Sequence edits in a minibinder for glutathione S-transferase A

The target is glutathione S-transferase A from Pleuronectes platessa.

Target sequence: MAKDMTLLWGSGSPPCWRVMIVLEEKNLQAYNSKLLSFEKGEHKSAEVMSMNPRGQLPSFKHGSKVLNESYAACMYLESQFKSQGNKLIPDCPAEQAMMYQRMFEGLTLAQKMADVIYYSWKVPEAERHDSAVKRNKENLSTELKLWEEYLQKTSGSFVAGKSFSLADVSVFPGVAYLFRFGLTEERYPQLTAYYNSLKERPSIKASWPPTWLESPQGQDMLKDV

Starting binder sequence: MREAIREALERAAEALREYYPVESVSINFYPLRDSATGKPVTYIRLVTRGKDPDGEPVSATFNIITDDLDAVDPDELYDAAVEELRRSR

The predicted pose of the binder on its target:
């Protein structure tokens, strides 16, 4: 029961997708969903600014609680609806520690992806250098090889262990983004297997970004990563 | 018109029960804008959820975009939805 819940979100945003995956995993389908356009600047609208002073999506509200950090919203939903849907945090302390480690390492991956994908949006034209682009791509490639090793150790199914967890919720939207922007499958067989497996998971299929169904391929920016 | 569209999609989800049990259905109408023209469109998503005979979760989806909900033919929508849901399973 998704009573008194509102999600302001944008299609294709990994942080927004994280929250939507958890909502599906917890069987919370009937919440108030408000899809906003990044292209039209609706994330800077008065409604968004009234909930999130950074003007960013997602913004999640349950009753009087407003949660703007996707990790916080996901953890809140798991805790609040612990007895409902699928368990996303393992009980064993050692498994739990590994889950949190992979989950937070997802932020490092997201930053290295952003340094490549959003370089021209973040860096004024007069300050851009081909050497910085090359270095950013090398940093991302090095990071992706670590994720290859992590997945190899878990047999490729889930990033933190044998079960789907908040680590996968955190990381999969970024992995899908990599392949949308042309990550080479042959270079990254573990990430490819992970992507192909999880894109078929019911919660992920149900929350797939609507704009990606019309335009399934983005720019080919990661071909040489 | 939303009601007729919803009914057609619910019928399509029910037809899928011929192949496996459908445990839940959601139908969402998303207000978007056409990226080429900037004009309003409605993106409609049907999600079916269930379990296969081994108890494993399965999901099938159907999506359409329209700039005119009144122009959507419910019978054509039903046929397209059944075809797509069957193919995705």
């Amino acid at each position: 029961m998704a009573k008194d819940m509102t999600l302001l979100w944008g299609s294709g945003s990994p942080p927004c997708w994280r929250v939507m995956i958890v909502l599906e995993e917890k069987n919370l389908q009937a919440y108030n969903s408000k899809l906003l356009s990044f292209e039209k600047g609706e994330h800077k609208s008065a409604e968004v600014m009234s909930m999130n002073p950074r003007g960013q999506l997602p913004s999640f509200k349950h009753g009087s609680k407003v949660l703007n950090e996707s990790y916080a919203a996901c953890m809140y939903l798991e805790s609040q609806f612990k007895s409902q849907g699928n368990k996303l945090i393992p009980d064993c302390p050692a498994e739990q520690a590994m889950m949190y480690q992979r989950m937070f390492e997802g932020l490092t991956l997201a930053q290295k992806m952003a340094d490549v994908i959003y370089y021209s949006w973040k860096v004024p034209e007069a300050e851009r250098h081909d050497s910085a682009v090359k270095r950013n791509k090398e940093n991302l490639s090095t990071e992706l090889k670590l994720w290859e090793e992590y997945l190899q150790k878990t047999s490729g199914s889930f990033v933190a262990g044998k079960s789907f967890s908040l680590a996968d919720v955190s990381v999969f939207p970024g992995v899908a983004y990599l392949f949308r922007f042309g990550l080479t499958e042959e270079r990254y067989p573990q990430l490819t297997a992970y992507y192909n497996s999880l894109k078929e998971r019911p919660s992920i299929k149900a929350s797939w970004p609507p704009t990606w169904l019309e335009s399934p391929q983005g720019q080919d920016m990661l071909k040489d990563v | 018109m939303r009601e007729a569209i919803r009914e057609a999609l619910e019928r399509a989800a029910e037809a899928l029960r011929e192949y496996y049990p459908v445990e839940s259905v959601s139908i969402n109408f998303y207000p978007l804008r056409d990226s080429a023209t900037g004009k309003p469109v409605t993106y409609i998503r049907l999600v079916t959820r269930g379990k296969d005979p081994d108890g494993e979760p399965v999901s099938a989806t159907f999506n359409i975009i329209t700039d005119d909900l009144d122009a959507v033919d419910p019978d054509e929508l039903y046929d397209a939805a059944v075809e797509e849901l069957r193919r995705s399973r």

Every structure here, and the effect of every edit, is computed rather than measured.

Q: Is predicted binding to the target diminished in the T61W design?

A: No, but it is just as poor as before. With either threonine or tryptophan at position 61, on its third strand, the binder cannot be placed reliably on the target, so there are no contacts to compare. The starting sequence remains the working design.

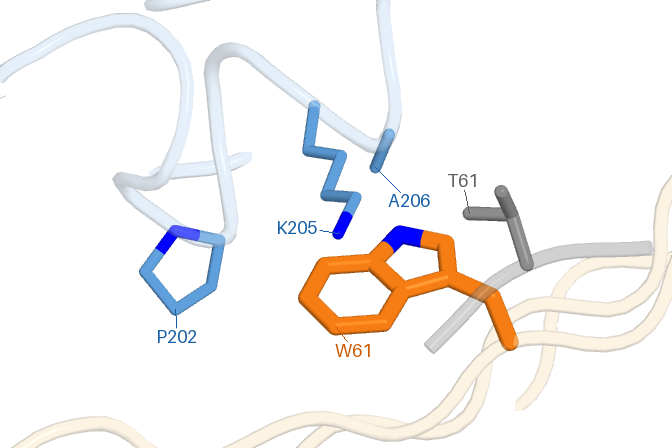
T61W near target Pro202, Lys205 and Ala206, with the old side chain in gray, the new one in orange and target residues in blue. Dashes in these pictures mark polar contacts in a single prediction; the text counts only contacts that most of the models share.

Q: Do Y20M and S59A together weaken or strengthen the modelled association with the target?

A: They strengthen it greatly, and this becomes the working design. The binder now takes a defined position, with Ala59 on its third strand resting against target Pro202 and making a backbone hydrogen bond to target Lys205. Binder Met20, in a loop, has no consistent contact. A methyl group plausibly suits the nonpolar proline ring better than a hydroxyl does, but neither edit is tested alone.

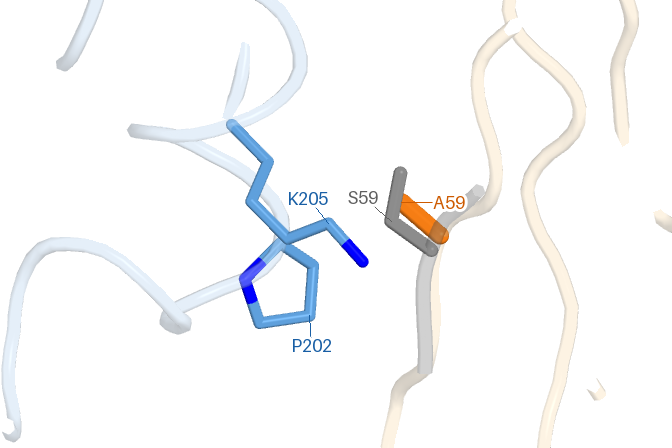
S59A with target Pro202 and Lys205.

Q: What is the predicted binding outcome of V58W?

A: No meaningful shift, and Val58 stays. Valine and tryptophan at this third-strand position both merely graze target Pro202, so the larger ring adds little. A new backbone hydrogen bond from binder Ser88 to target Lys205 brings no evident benefit.

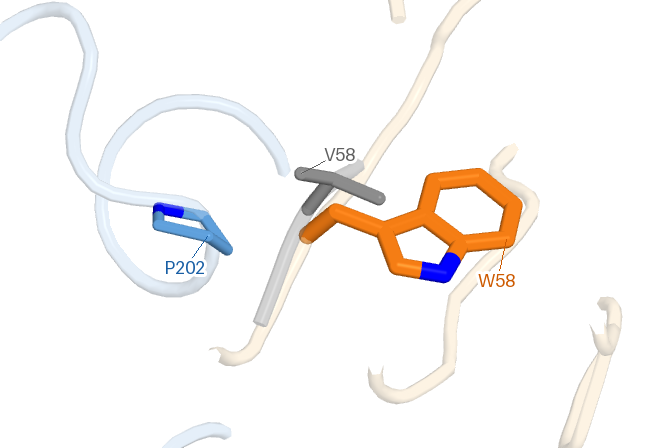
V58W with target Pro202.

Q: Is computed binding diminished in the D34S design?

A: No, it is enhanced, and the edit is kept. Binder Asp34, on the first strand, has no stable partner, whereas serine hydrogen-bonds to target Glu214. Replacing a negative charge with a neutral donor probably eases the approach to that glutamate. Binder Tyr43 also gains contacts with target Thr211 and Glu214, and binder Leu32 with target Pro210.

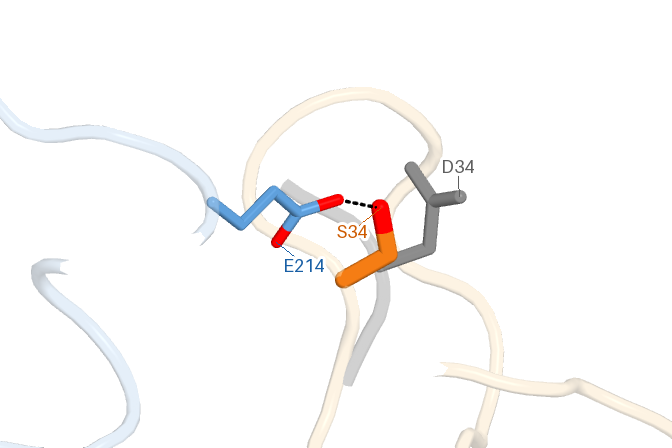
D34S with target Glu214.

Q: Do S35K, Y43A and P57R weaken or strengthen the predicted association?

A: They strengthen it greatly, and all three enter the working design. In a binder loop, Lys35 keeps serine's backbone hydrogen bond to target Glu214 and adds contact with Ser215. On the third strand, Arg57 reaches target Asn27, where proline only brushes Pro202. On the second, Ala43 gives up tyrosine's hold on target Pro210, Thr211 and Glu214.

Elsewhere, binder Arg33 gains a salt bridge to target Glu39, while binder Ala59 loses its backbone bond. Removing the bulky tyrosine may let the binder settle differently, though the credit cannot be divided among the edits.

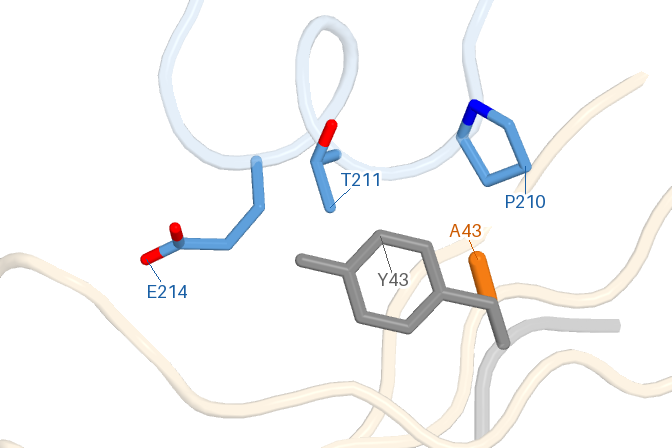
Y43A with target Pro210, Thr211 and Glu214.

Q: What do V41R, T61V and I65L do to modelled binding?

A: They improve it slightly and are carried forward. On the binder's second strand, Arg41 turns valine's glancing contact with target Glu214 into a salt bridge. On the third, Val61 lies against target Lys205 as threonine does, and Leu65 keeps target Leu213 but leaves Glu214. Binder Ala59 regains its backbone bond, while Ser34 loses its bond to target Glu214. Such trades may explain why the gain is small.

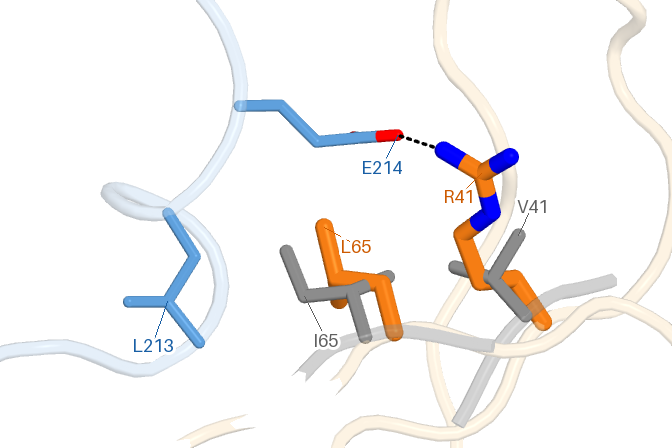
I65L and V41R with target Leu213 and Glu214.

Q: Is predicted binding diminished in the L65W design?

A: Yes, it is diminished, so Leu65 stays. Tryptophan covers target Glu214 as well as Leu213, but other contacts shift: binder Leu32 leaves target Pro210, and binder Arg45 no longer lies against target Trp208. The large ring may nudge the binder out of a better fit.

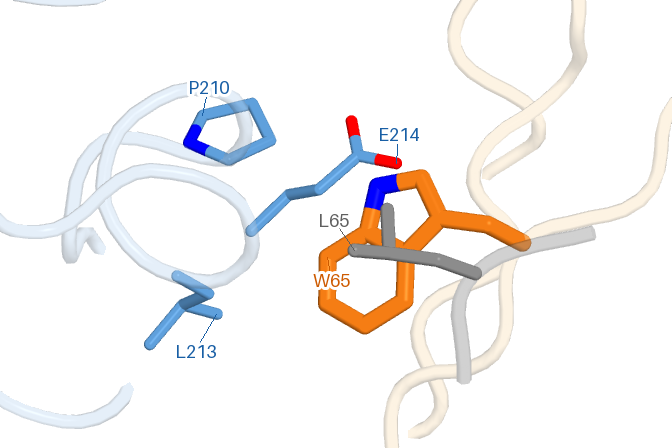
L65W with target Pro210, Leu213 and Glu214.

Q: Do Y30F, R45F and R49L weaken or strengthen the computed association?

A: They weaken it severely, leaving no reliable placement, and are dropped. In the working design, first-strand Tyr30 rests against target Trp9, Leu35 and Pro210. On the second strand, Arg45 hydrogen-bonds to the backbone of target Ala206 and Trp208, and Arg49 forms a salt bridge with target Glu24. Phenylalanine and leucine cannot make these polar bonds, a likely reason for the loss, though no edit is isolated here.

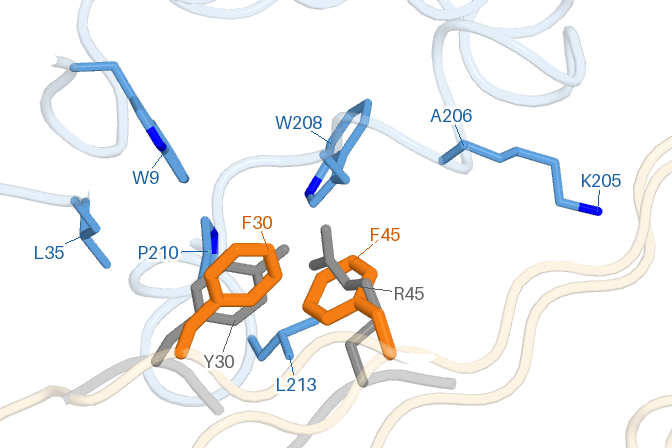
R45F and Y30F with target Trp9, Leu35, Ala206, Trp208 and Pro210.

Q: What is the expected binding outcome of R49H?

A: A reduction, so Arg49 stays. Histidine still touches target Gln29, but the salt bridge to target Glu24 becomes a hydrogen bond. Binder Arg57 also loses its bonds to the backbone of target Glu24 and Glu25. Shorter and mostly neutral, histidine seems a poorer match for this acidic stretch of helix.

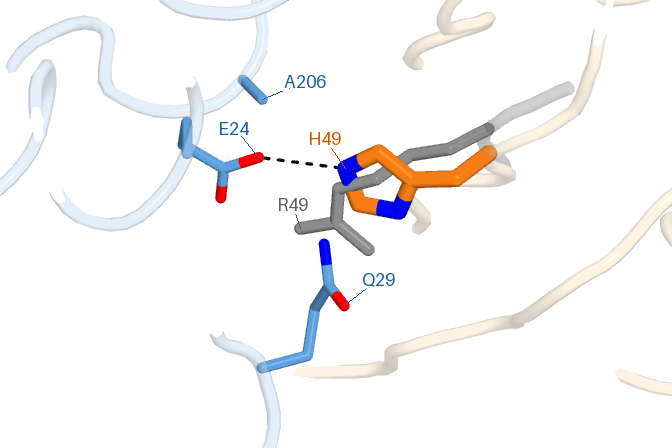
R49H with target Glu24, Gln29 and Ala206.

Q: Is modelled binding diminished in the N63Y design?

A: No, it is about the same, and the working design keeps Asn63. Either side chain at this third-strand position meets target Leu213. Gains elsewhere, including a salt bridge from binder Arg57 to target Glu25, appear to be offset by packing lost at binder Arg45 and Leu65.

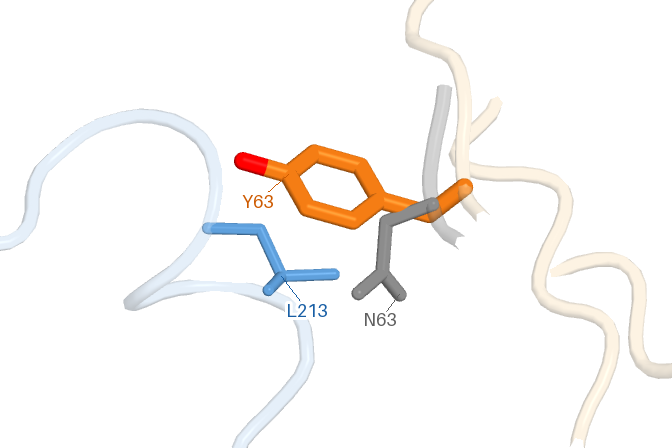
N63Y with target Leu213.

Q: Does Y30F alone weaken or strengthen the predicted association?

A: It does neither, and Tyr30 stays. Phenylalanine meets the same target residues, Trp9, Leu35 and Pro210, so the hydroxyl looks dispensable on this nonpolar patch. That points to the arginine replacements as the likelier trouble in the design combining Y30F, R45F and R49L.

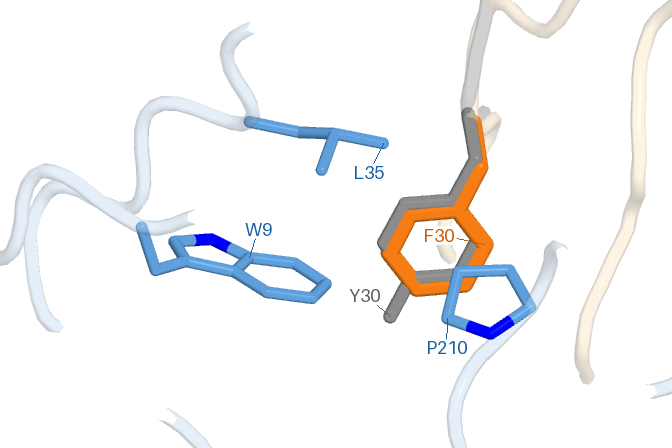
Y30F with target Trp9, Leu35 and Pro210.

Q: What is the computed binding outcome of Y30R, L32V and R49S?

A: A large reduction, with no dependable binding position, and none is kept. Arg30 brings a charge to a nonpolar patch, Val32 shortens a first-strand side chain that reaches target Pro210 and Thr211, and Ser49 cannot form the salt bridge to target Glu24. Any of these could contribute.

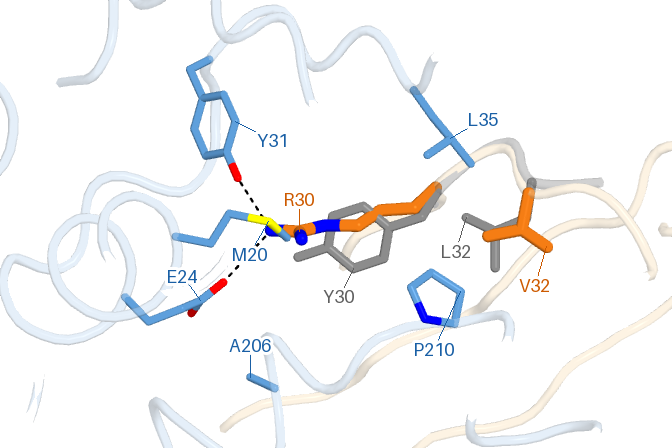
Y30R and L32V, with the old binder laid onto the new pose, near target Met20, Glu24, Tyr31, Leu35, Ala206 and Pro210.

Q: Is predicted binding diminished in the design with S24I, R45L and V58L?

A: Yes, drastically, and the working design stands. The binder again has no trustworthy placement. Its Ser24, on the first strand, and Val58 only skim target Gln29 and Pro202, respectively, whereas its Arg45 bonds to the target backbone. R45L is therefore the leading suspect, although the other edits are not cleared.

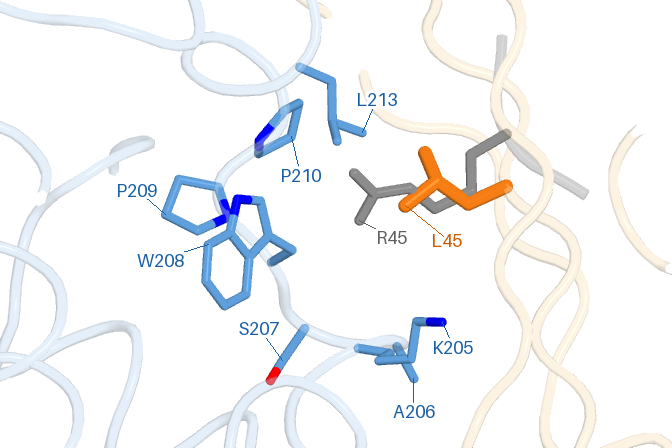
R45L with target Lys205 through Pro210 and Leu213.

Q: Do K35R, A43L and R49Y weaken or strengthen the modelled association?

A: They weaken it and are set aside. Binder Leu43 adds packing against target Pro210 and Leu213, while Arg35, like the lysine it replaces, hardly reaches the target. Binder Tyr49 lies against target Glu24 and Pro202, but offers Glu24 a hydrogen bond in place of a salt bridge. As with histidine, the missing charge may matter, here despite added packing.

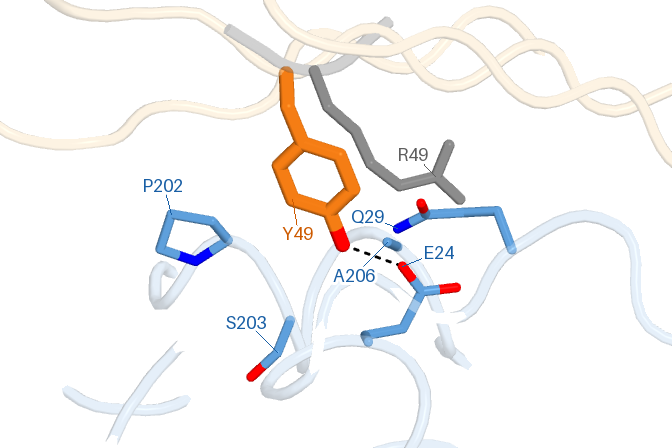
R49Y with target Glu24, Gln29 and Pro202.

Q: What happens to predicted binding with L32Y, R33H and R45W?

A: It falls, and the working design is unchanged. Binder Tyr32 trades target Pro210 for Glu214, and His33, also on the first strand, loses the salt bridge to target Glu39, though binder Lys35 forms one instead. Binder Trp45 spreads over target Trp208, Pro210 and Leu213 without arginine's bonds to the backbone. This packing may explain why the loss is milder than in the designs with Phe45 or Leu45, but the accompanying edits differ.

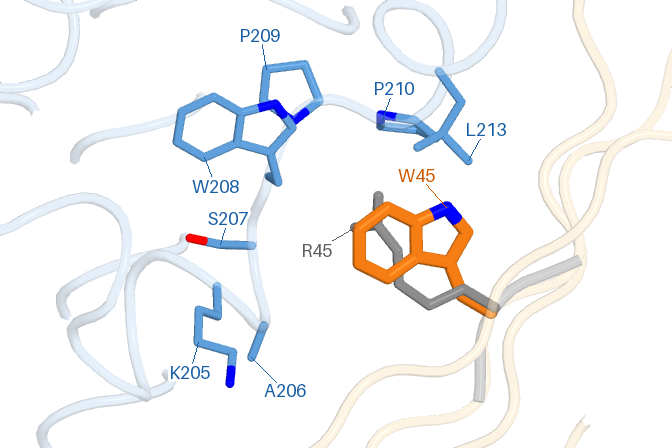
R45W with target Ala206, Trp208, Pro210 and Leu213.

Q: Is computed binding diminished by K35R alone?

A: No, it is essentially unchanged, and Lys35 stays. The arginine gains a salt bridge to target Glu214 but comes close to the positive charge of target Arg180, and binder Arg57 loses its bonds to the target backbone. These effects may cancel. The result also suggests that A43L or R49Y accounts for the loss when they accompany K35R.

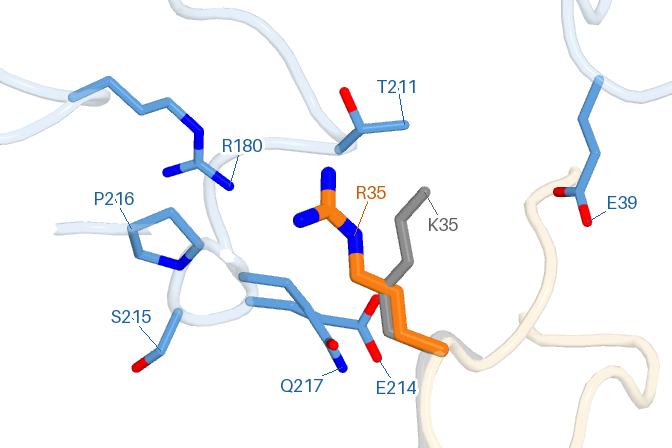
K35R with target Arg180, Glu214, Ser215 and Gln217.

The best design overall carries Y20M, D34S, S35K, V41R, Y43A, P57R, S59A, T61V and I65L. It has a confidently modelled interface and is predicted to bind far better than the start.

Its sequence: MREAIREALERAAEALREYMPVESVSINFYPLRSKATGKPRTAIRLVTRGKDPDGERVAAVFNILTDDLDAVDPDELYDAAVEELRRSR

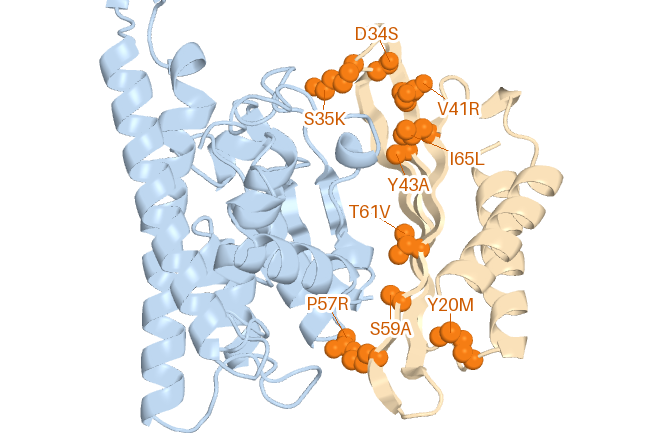
The whole final complex, with the target in pale blue, the binder in pale orange and side chains that differ from the start as orange spheres.

The predictions favor a binder whose strands combine arginines with nonpolar packing. The clearest case is binder position 49, where a long, positive side chain pairs with target Glu24. Binder Arg45, bonded to the backbone of target Ala206 and Trp208, also appears important, though it is only replaced alongside other edits. Binder Arg33 and Arg41 pair with target Glu39 and Glu214, and Arg57 bonds to target Asn27 and the backbone of Glu24 and Glu25.

For packing, the favored binder has an aromatic ring at position 30 against target Trp9, Leu35 and Pro210, and leucines at 32 and 65 against target Pro210 and Leu213. Its compact Val47, Ala59 and Val61 meet the target helix bearing Pro202, Lys205 and Ala206. The predictions argue against aspartate at binder position 34, tryptophan at 65 and uncharged replacements at 45 or 49, and they show no reward for extra bulk at 58 or 63.